# Fitting a minibinder to a plant phytocyanin

A protein surface that mixes greasy side chains with acidic loops and exposed backbone sets a binder two tasks at once. The binder must shield nonpolar atoms from water while leaving polar ones with something to hydrogen-bond to. Our site, on a phytocyanin domain-containing protein from Heliantheae, poses this problem.

The target sequence is: MANKNLCIFILVATIVAQATWVRSEEFIVGDEKGWDLGIDYTCWLSGKEFHFNDALVFKFKPGKHNVAALPDQASLDSCALDKAIFSLRACGRNTIYLAEGENYLTSSIGDDCKKGLKLIVTAKGPRPEGSEN

The starting minibinder, 92 residues long, is: QEELDLTEEQAPKFHMMLMQATRSLRKRGYEPKRRSEQQVIFEHKENPDDIVIVEPYIDPDTGELLAELEYYRNGRSTSDFYNANNEFLYRR

Predicted complex (target, then binder):
Amino acid sequence: MANKNLCIFILVATIVAQATWVRSEEFIVGDEKGWDLGIDYTCWLSGKEFHFNDALVFKFKPGKHNVAALPDQASLDSCALDKAIFSLRACGRNTIYLAEGENYLTSSIGDDCKKGLKLIVTAKGPRPEGSEN
Amino acid sequence: QEELDLTEEQAPKFHMMLMQATRSLRKRGYEPKRRSEQQVIFEHKENPDDIVIVEPYIDPDTGELLAELEYYRNGRSTSDFYNANNEFLYRR
């Protein structure tokens, strides 16, 4: 059906879009472990500096997870998914760009949030020109 | 407006702009109450008739993707438009 073609288009477009983004850093969430239950992202966050417009790439098995953004700490703690600002498709790869300040991220698939699939990323203001180098 | 055909490059940028707008609106006492694929409706905690709708807008003169914040108060509406850098551009 058409769903496979849509996910293929998203992957191809993401690759092309990364080639044109010269003023943001890209981070693969969890590196090779990806976005999944049972992973402690504290170590992955350590030593990284995040800025406005940096990209986070979430990789997961299609259908298993997604990325959803919540408005505050309280909604993330309680998994108030009805308050989500957006929820992305579970296509196997989601990319978000960071807003300045705290970004409250989770998965709205199944019980992921209540099982602890959560990430809080604090982003500083814009990078100086040429920060990708 | 119902839905815009955002490109695959534009959609993630709108999501970032939406997170920025949400932070700003929450500081002013608004909470997100309802959402659709491209729109979030905020209500003021103390004045439920004070509503802001955030949605994508393509400037017809420049083609630039903007966040439109449409304020409904006292039976009237006005819209503020912000770019991807969270800079106010104009009001209508």
């Amino acid at each position: 059906m058409a769903n496979k073609n849509l996910c293929i288009f998203i992957l191809v477009a993401t690759i092309v879009a990364q080639a044109t983004w010269v003023r943001s850093e890209e981070f693969i969430v969890g590196d090779e472990k990806g976005w999944d239950l049972g992973i402690d992202y504290t170590c992955w966050l350590s030593g990284k500096e995040f800025h406005f417009n940096d990209a986070l790439v979430f990789k997961f098995k299609p259908g298993k997870h997604n990325v959803a953004a919540l408005p505050d700490q309280a909604s993330l703690d309680s998994c108030a998914l009805d308050k989500a600002i957006f929820s992305l498709r579970a296509c196997g790869r989601n990319t978000i760009y960071l807003a300045e300040g705290e970004n409250y991220l989770t998965s709205s698939i199944g019980d992921d949030c209540k099982k602890g699939l959560k990430l809080i990323v604090t982003a500083k203001g814009p990078r100086p020109e040429g920060s990708e180098n | 407006q119902e839905e815009l055909d955002l490109t695959e490059e534009q959609a993630p940028k709108f999501h970032m702009m939406l997170m920025q707008a949400t932070r700003s609106l929450r500081k002013r006492g608004y909470e997100p109450k309802r959402r659709s694929e491209q729109q979030v409706i905020f209500e003021h905690k103390e004045n439920p008739d004070d509503i802001v709708i955030v949605e994508p807008y393509i400037d017809p003169d420049t083609g630039e993707l903007l966040a439109e914040l449409e304020y409904y108060r006292n039976g009237r509406s006005t819209s503020d438009f912000y770019n991807a850098n969270n800079e106010f551009l104009y009001r209508r």

All structures and binding outcomes here are computed predictions, and none comes from a laboratory measurement. The binder meets the target mainly through its first helix and first two strands. Each design edits the best sequence so far, called the parent, and edited residues always belong to the binder.

## The helix and the first strand

The first design changes proline 12 to alanine, at a helix position that rests against the target's Tyr97. The edit is predicted to boost binding and is carried forward. Ala12 touches the same tyrosine, while binder His15 loses contact with target Leu88. The contacts do not explain the gain, but alanine probably suits the helix better than proline, which lacks a backbone NH.

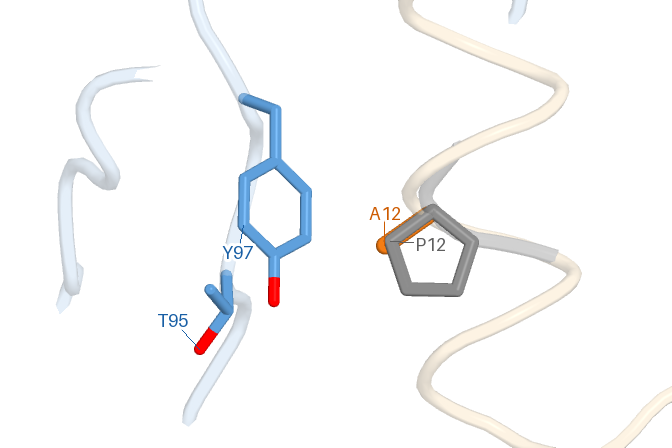
Proline 12 to alanine near target Thr95 and Tyr97, with the old side chain gray, the new one orange and target residues blue. Dashes in these pictures mark polar contacts in a single prediction; only those that persist from model to model count as bonds in the text.

Next come methionine 19 to glutamine, glutamine 20 to threonine and arginine 35 to glutamate. On the target, the methionine covers Ala69, Phe86 and Ala99, the glutamine meets Phe52 and Ala99, and the arginine lies against Ala84 and Ile85, hydrogen-bonding to the Ala84 backbone. Predicted affinity falls, so the parent stays. Gln19 keeps target Phe86 and bonds to Asn103, but Thr20 and Glu35 only graze the surface. Thinner packing may be responsible, though no single edit can be blamed.

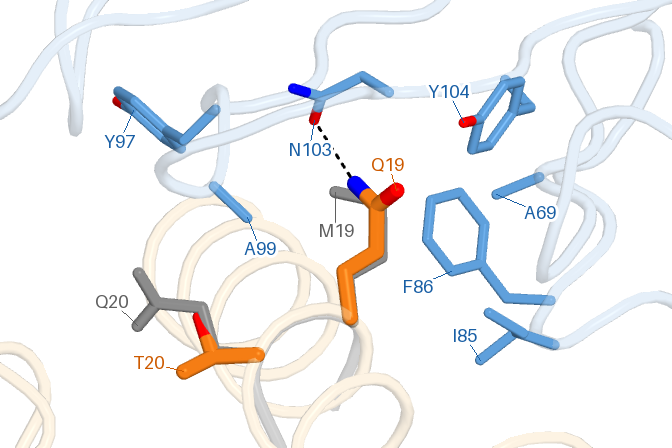
Methionine 19 to glutamine and glutamine 20 to threonine, near target Ala69, Phe86, Ala99 and Asn103.

Another design pairs arginine 23 to lysine with proline 32 to valine. The arginine touches target Gly101 and bonds to the backbone of Glu100 and Glu102, while the proline has no lasting contact. Predicted binding is improved, and both edits join the parent. Lys23 keeps the Glu102 bond and lies along Glu100 and Gly101. Val32 meets target Pro71 and Lys83, forming a backbone hydrogen bond with the latter. Replacing proline frees a backbone NH in the strand, a plausible source of the gain, although lysine may contribute.

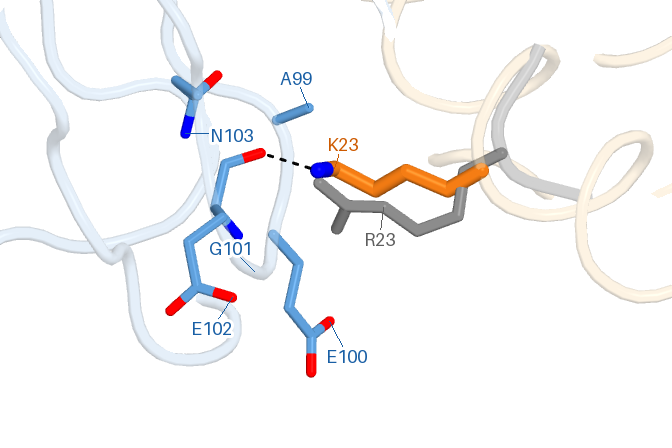
Arginine 23 to lysine beside target Glu100, Gly101 and Glu102.

## The helix face at target Phe52, Asn53 and Tyr97

Methionine 16 to tryptophan alters a residue nestled among the target's Phe52, Asn53, Tyr97 and Leu98. The predicted loss is large, and the edit is dropped. The binder can no longer be placed reliably on the target, which suggests that a rigid double ring does not fit where flexible methionine does.

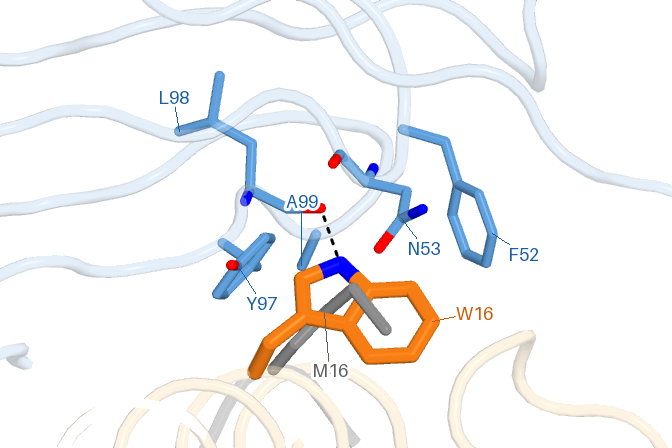
Methionine 16 to tryptophan among target Phe52, Asn53, Tyr97 and Leu98.

One helical turn away, lysine 13 to isoleucine replaces a side chain that leans on target Tyr97 and hydrogen-bonds to Asn53. This is predicted to diminish binding, so lysine stays. Ile13 still touches the tyrosine, but its hydrocarbon side chain cannot make the hydrogen bond, which likely accounts for the cost.

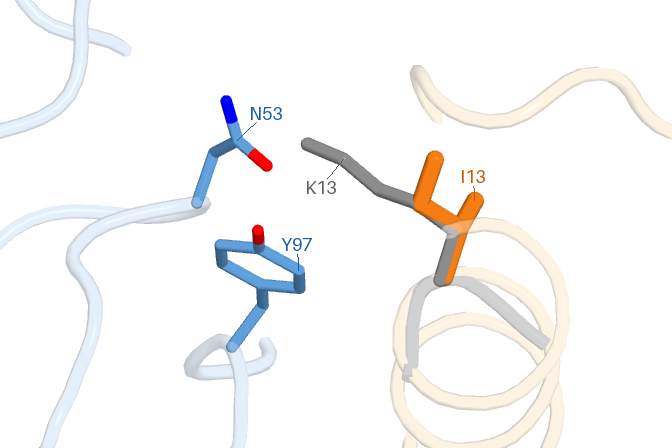
Lysine 13 to isoleucine beside target Asn53 and Tyr97.

Glutamine 20 to isoleucine edits a residue that now touches target Ala99 and bonds to the Glu100 backbone. Predicted binding is essentially unchanged, and the parent stands. Ile20 trades that bond for contact with target Phe52. Elsewhere, binder His15 regains target Leu88 and binder Lys23 loses target Gly101. These exchanges may simply cancel.

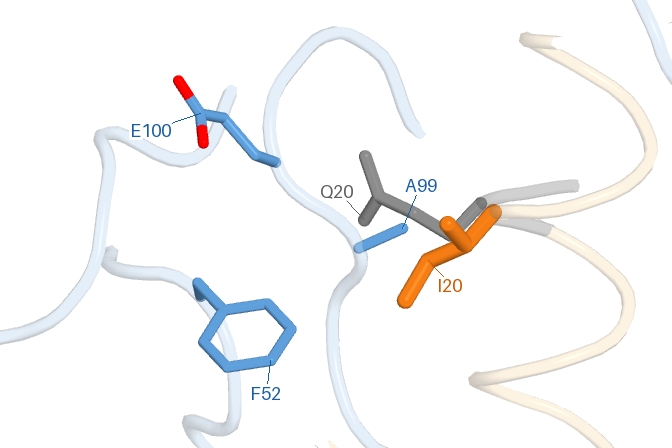
Glutamine 20 to isoleucine near target Phe52, Ala99 and Glu100.

The next design combines glutamate 9 to glutamine with methionine 16 to alanine. The glutamate touches and bonds to target Tyr97, and the methionine fills its four-residue niche. Predicted affinity falls sharply, and neither edit is kept. Gln9 makes no stable contact, and Ala16 reaches only Tyr97. The emptied niche is the likelier cause, though the two edits are not separated.

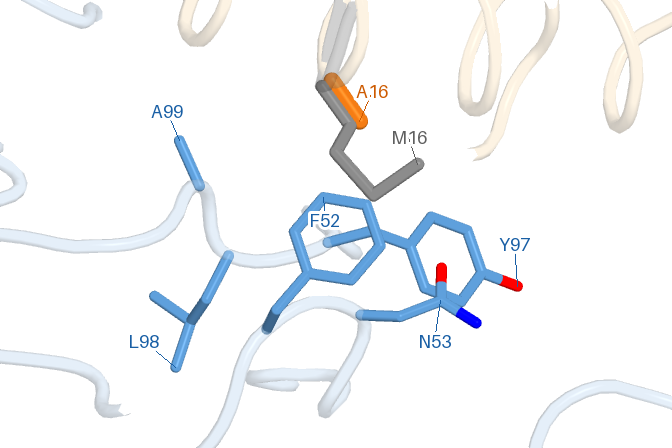
Methionine 16 to alanine among target Phe52, Asn53, Tyr97 and Leu98.

## Around target Asp72, Ala84 and Ile85

Glutamate 9 to aspartate arrives with arginine 26 to lysine and arginine 35 to glycine. In the parent, Glu9 bonds to target Tyr97, Arg26 touches target Pro71 and forms a salt bridge with Asp72, and Arg35 bonds to the target's Ala84 backbone. The predicted effect is neutral, leaving the parent in place. Asp9 and Lys26 preserve their polar partnerships, as suits edits that conserve charge. Gly35 hardly reaches Ala84, so the long arginine there appears dispensable.

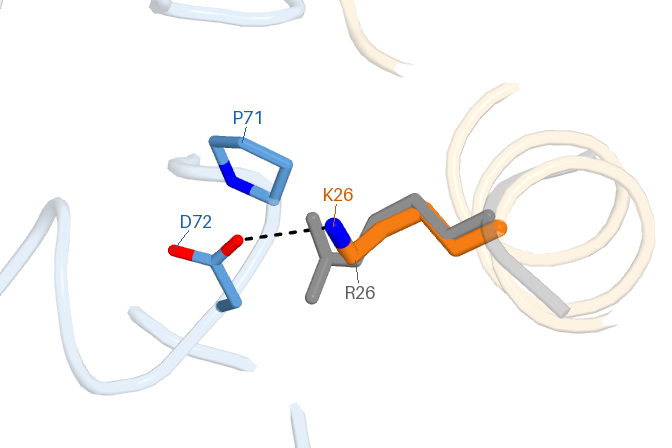
Arginine 26 to lysine beside target Pro71 and Asp72.

Leucine 18 to tyrosine and arginine 35 to phenylalanine change two residues that touch target Ile85, the arginine also holding Ala84. Predicted binding is greatly reduced, and the pair is discarded. Tyr18 still meets Ile85 and Phe35 meets Ala84, but the hydrogen bond to Ala84 disappears, as does the one from binder Val32 to target Lys83. One or both rings may crowd the strand out of position.

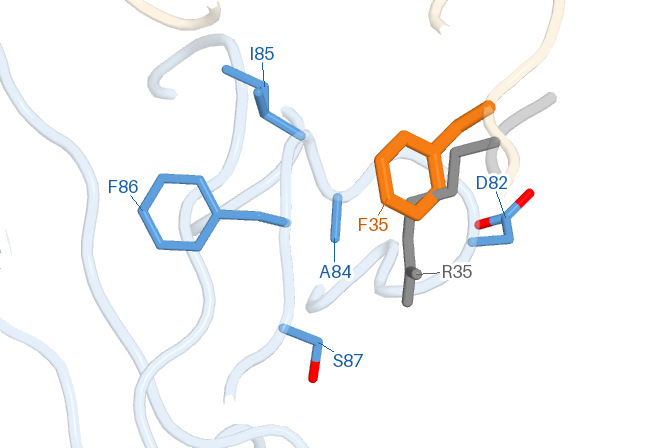
Arginine 35 to phenylalanine near target Ala84, Ile85 and Phe86.

The same region then receives leucine 18 to alanine, arginine 34 to lysine and arginine 35 to serine. Leu18 and Arg35 have the partners just described, and Arg34 has no regular one. The result is a predicted gain, and this design becomes the parent. Ser35 keeps the bond to the target's Ala84 backbone, Ala18 only brushes target Ile85, and Lys34 remains unengaged. Smaller side chains may let the strand settle more easily, but no new contact explains the gain or singles out an edit.

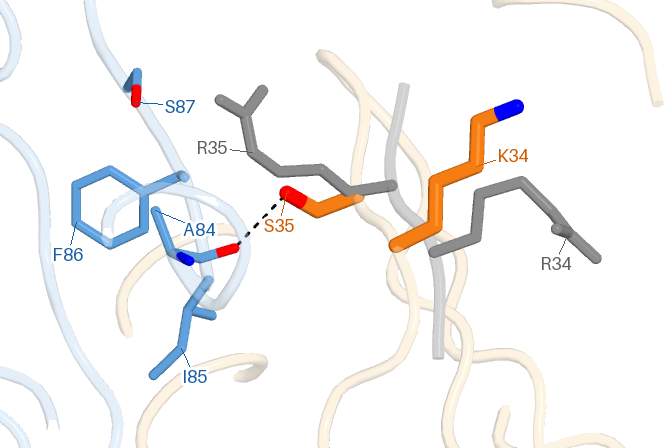
Arginine 35 to serine and arginine 34 to lysine, with target Ala84, Ile85, Phe86 and Ser87.

## Along target Tyr97 and Phe86

Glutamate 9 to aspartate returns, now with lysine 33 to serine and glutamate 37 to proline. Glu9 rests on target Tyr97, Lys33 skims target Asp82, and Glu37 sits in a loop without a steady partner. Predicted affinity holds level, and the edits are left behind. Asp9 adds a hydrogen bond to Tyr97 while the other contacts stay alike, suggesting that this bond is worth little.

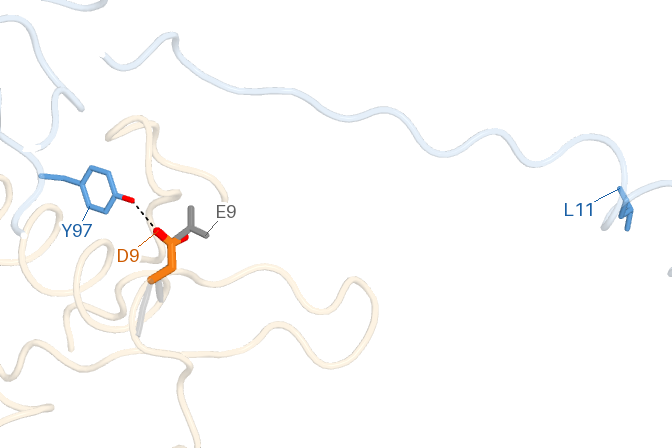
Glutamate 9 to aspartate with target Leu11 and Tyr97.

Methionine 16 to isoleucine revisits the residue touching target Phe52, Asn53, Tyr97 and Leu98. The predicted effect is negative, so methionine remains. Ile16 reaches only the two aromatic rings, and binder Lys13 loses both Asn53 and Tyr97. Isoleucine is nonpolar and similar in volume, so the problem is probably its shorter, branched shape.

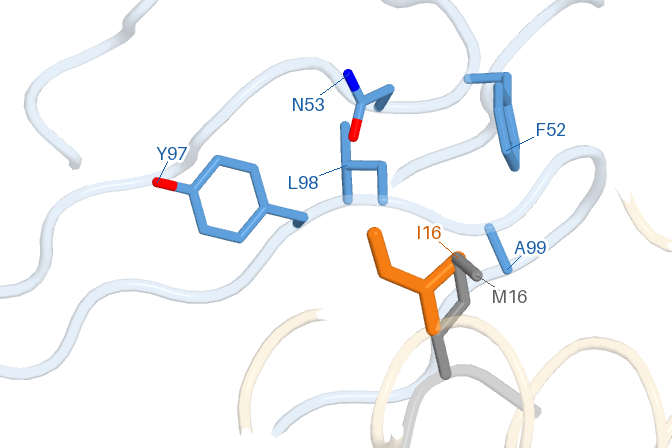
Methionine 16 to isoleucine among target Phe52, Asn53, Tyr97 and Leu98.

Alanine 12 to methionine lengthens a side chain lying against target Tyr97. There is no clear predicted gain or loss, and alanine is retained. Met12 reaches target Thr95 as well as the tyrosine. Both residues favor helices, which may matter more here than extra contact.

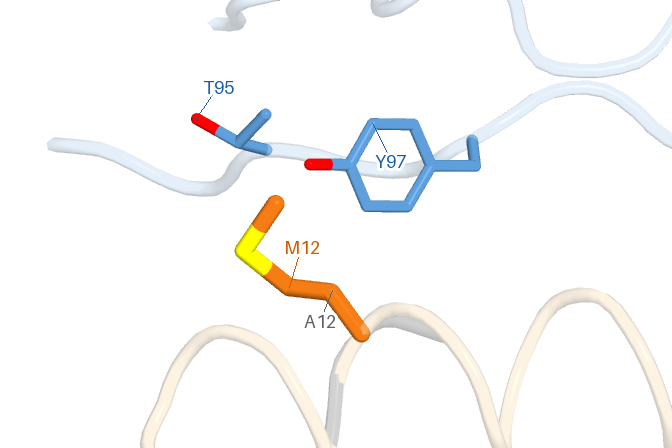
Alanine 12 to methionine beside target Thr95 and Tyr97.

Glutamate 8 to glutamine accompanies methionine 19 to valine. The glutamate has no persistent contact, while the methionine touches target Ala69 and Phe86. Predicted binding is about the same, so the parent continues. Gln8 stays free, and Val19 meets target Ile85, Phe86 and Ala99. One set of nonpolar contacts seems able to replace another here.

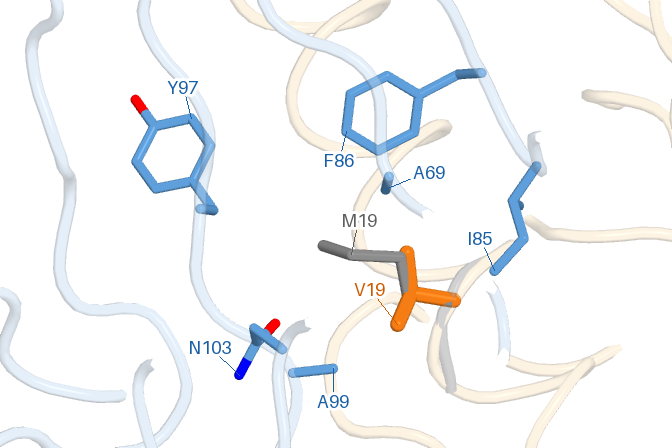
Methionine 19 to valine near target Ala69, Ile85, Phe86 and Ala99.

## The rim and its loops

The next edits are alanine 11 to leucine, histidine 15 to tyrosine and asparagine 85 to arginine. Ala11 has no settled partner, His15 lies on target Phe86 and Leu88, and the binder's Asn85 touches target Val22. Predicted affinity scarcely moves, and none is adopted. The replacements keep the same partners, which may explain the tie, even though binder Met19 picks up target Ala99 and binder Gln20 picks up target Phe52.

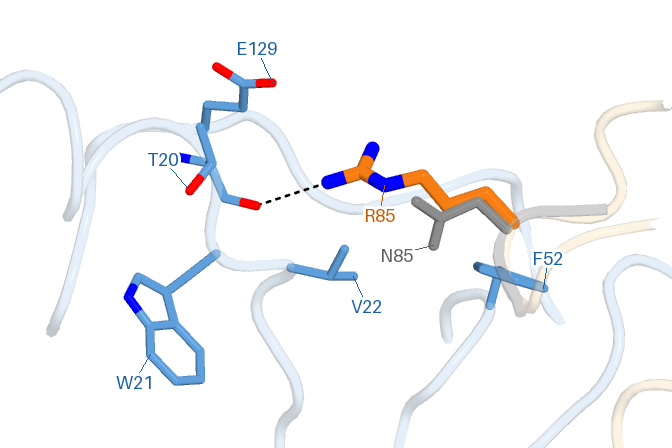
Asparagine 85 to arginine near target Trp21, Val22 and Phe52.

Aspartate 5 to glutamate comes with alanine 11 to proline and serine 35 to aspartate. Of the old residues, only serine steadily engages the target, through the Ala84 backbone. A large predicted loss follows, and the parent is kept. The binder shifts, putting Asp35 against target Phe52 and near the like-charged Glu100, while Glu5 and Pro11 remain unengaged. Proline may strain the helix, and aspartate cannot donate a hydrogen bond as serine does. Either could unsettle the fit.

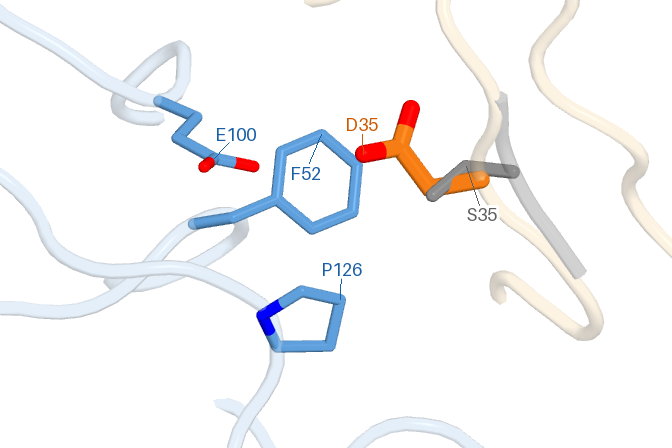
Serine 35 to aspartate near target Phe52, Glu100 and Pro126, with the old binder overlaid on the new pose.

Another design makes the edits glutamate 9 to histidine, lysine 23 to glutamine and asparagine 85 to glutamate. The old residues respectively touch the target's Tyr97, its Glu100 to Glu102 stretch, and its Val22. Predicted binding is effectively unchanged, and the parent stays. His9 bonds to target Tyr97, Gln23 bonds to the target's Glu100 backbone, and binder Glu85 adds target Phe52. These contacts may offset losses, including binder Met16's contact with target Asn53 and binder Gln20's bond to target Glu100.

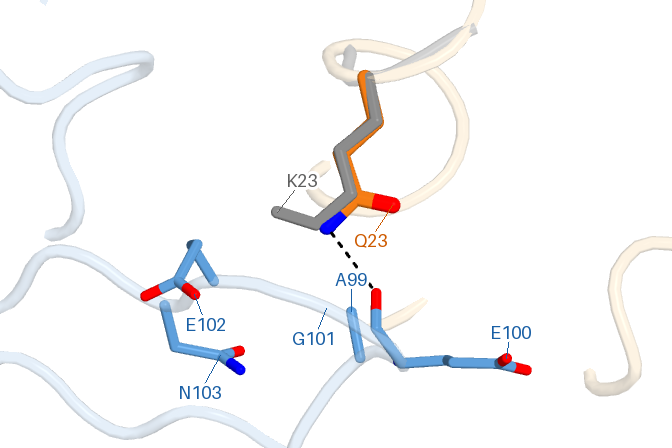
Lysine 23 to glutamine beside target Glu100, Gly101 and Glu102.

## The whole interface

The best design carries proline 12 to alanine, leucine 18 to alanine, arginine 23 to lysine, proline 32 to valine, arginine 34 to lysine and arginine 35 to serine. Its predicted binding is greatly improved over the start, and its interface is modelled with confidence.

Its sequence is: QEELDLTEEQAAKFHMMAMQATKSLRKRGYEVKKSSEQQVIFEHKENPDDIVIVEPYIDPDTGELLAELEYYRNGRSTSDFYNANNEFLYRR

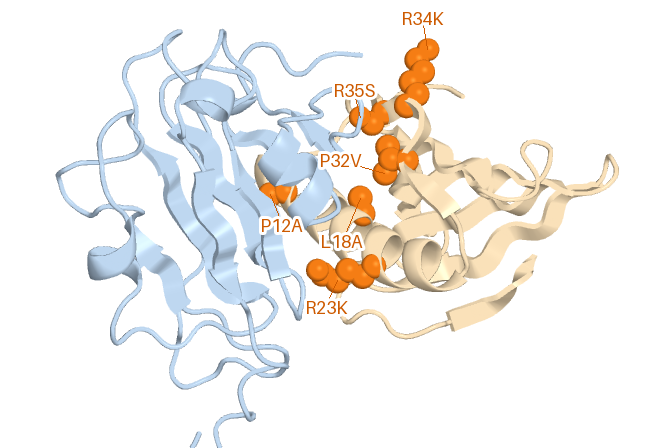
The final complex, with the target pale blue, the binder pale orange and side chains that differ from the start as orange spheres.

The predictions favor a helix anchored by Met16, whose flexible, unbranched chain fits among target Phe52, Asn53, Tyr97 and Leu98. Beside it, they favor a hydrogen-bond donor such as Lys13 for target Asn53. A ring at binder position 15 and a nonpolar residue at 19 cover target Phe86, a long polar side chain at 23 reaches the backbone around target Glu100, and a positive charge at 26 pairs with target Asp72. Binder positions 9, 20 and 85 appear more forgiving.

Along the strand, the favored arrangement bonds Val32 to target Lys83 and Ser35 to target Ala84, with a small residue at nearby helix position 18. The predictions argue against proline at 12 and against bulky or branched replacements for Met16. Less certainly, because those edits come in combinations, they also discourage alanine at 16, proline at 11 or 32, acidic residues at 35, and aromatic rings at 18 and 35 together.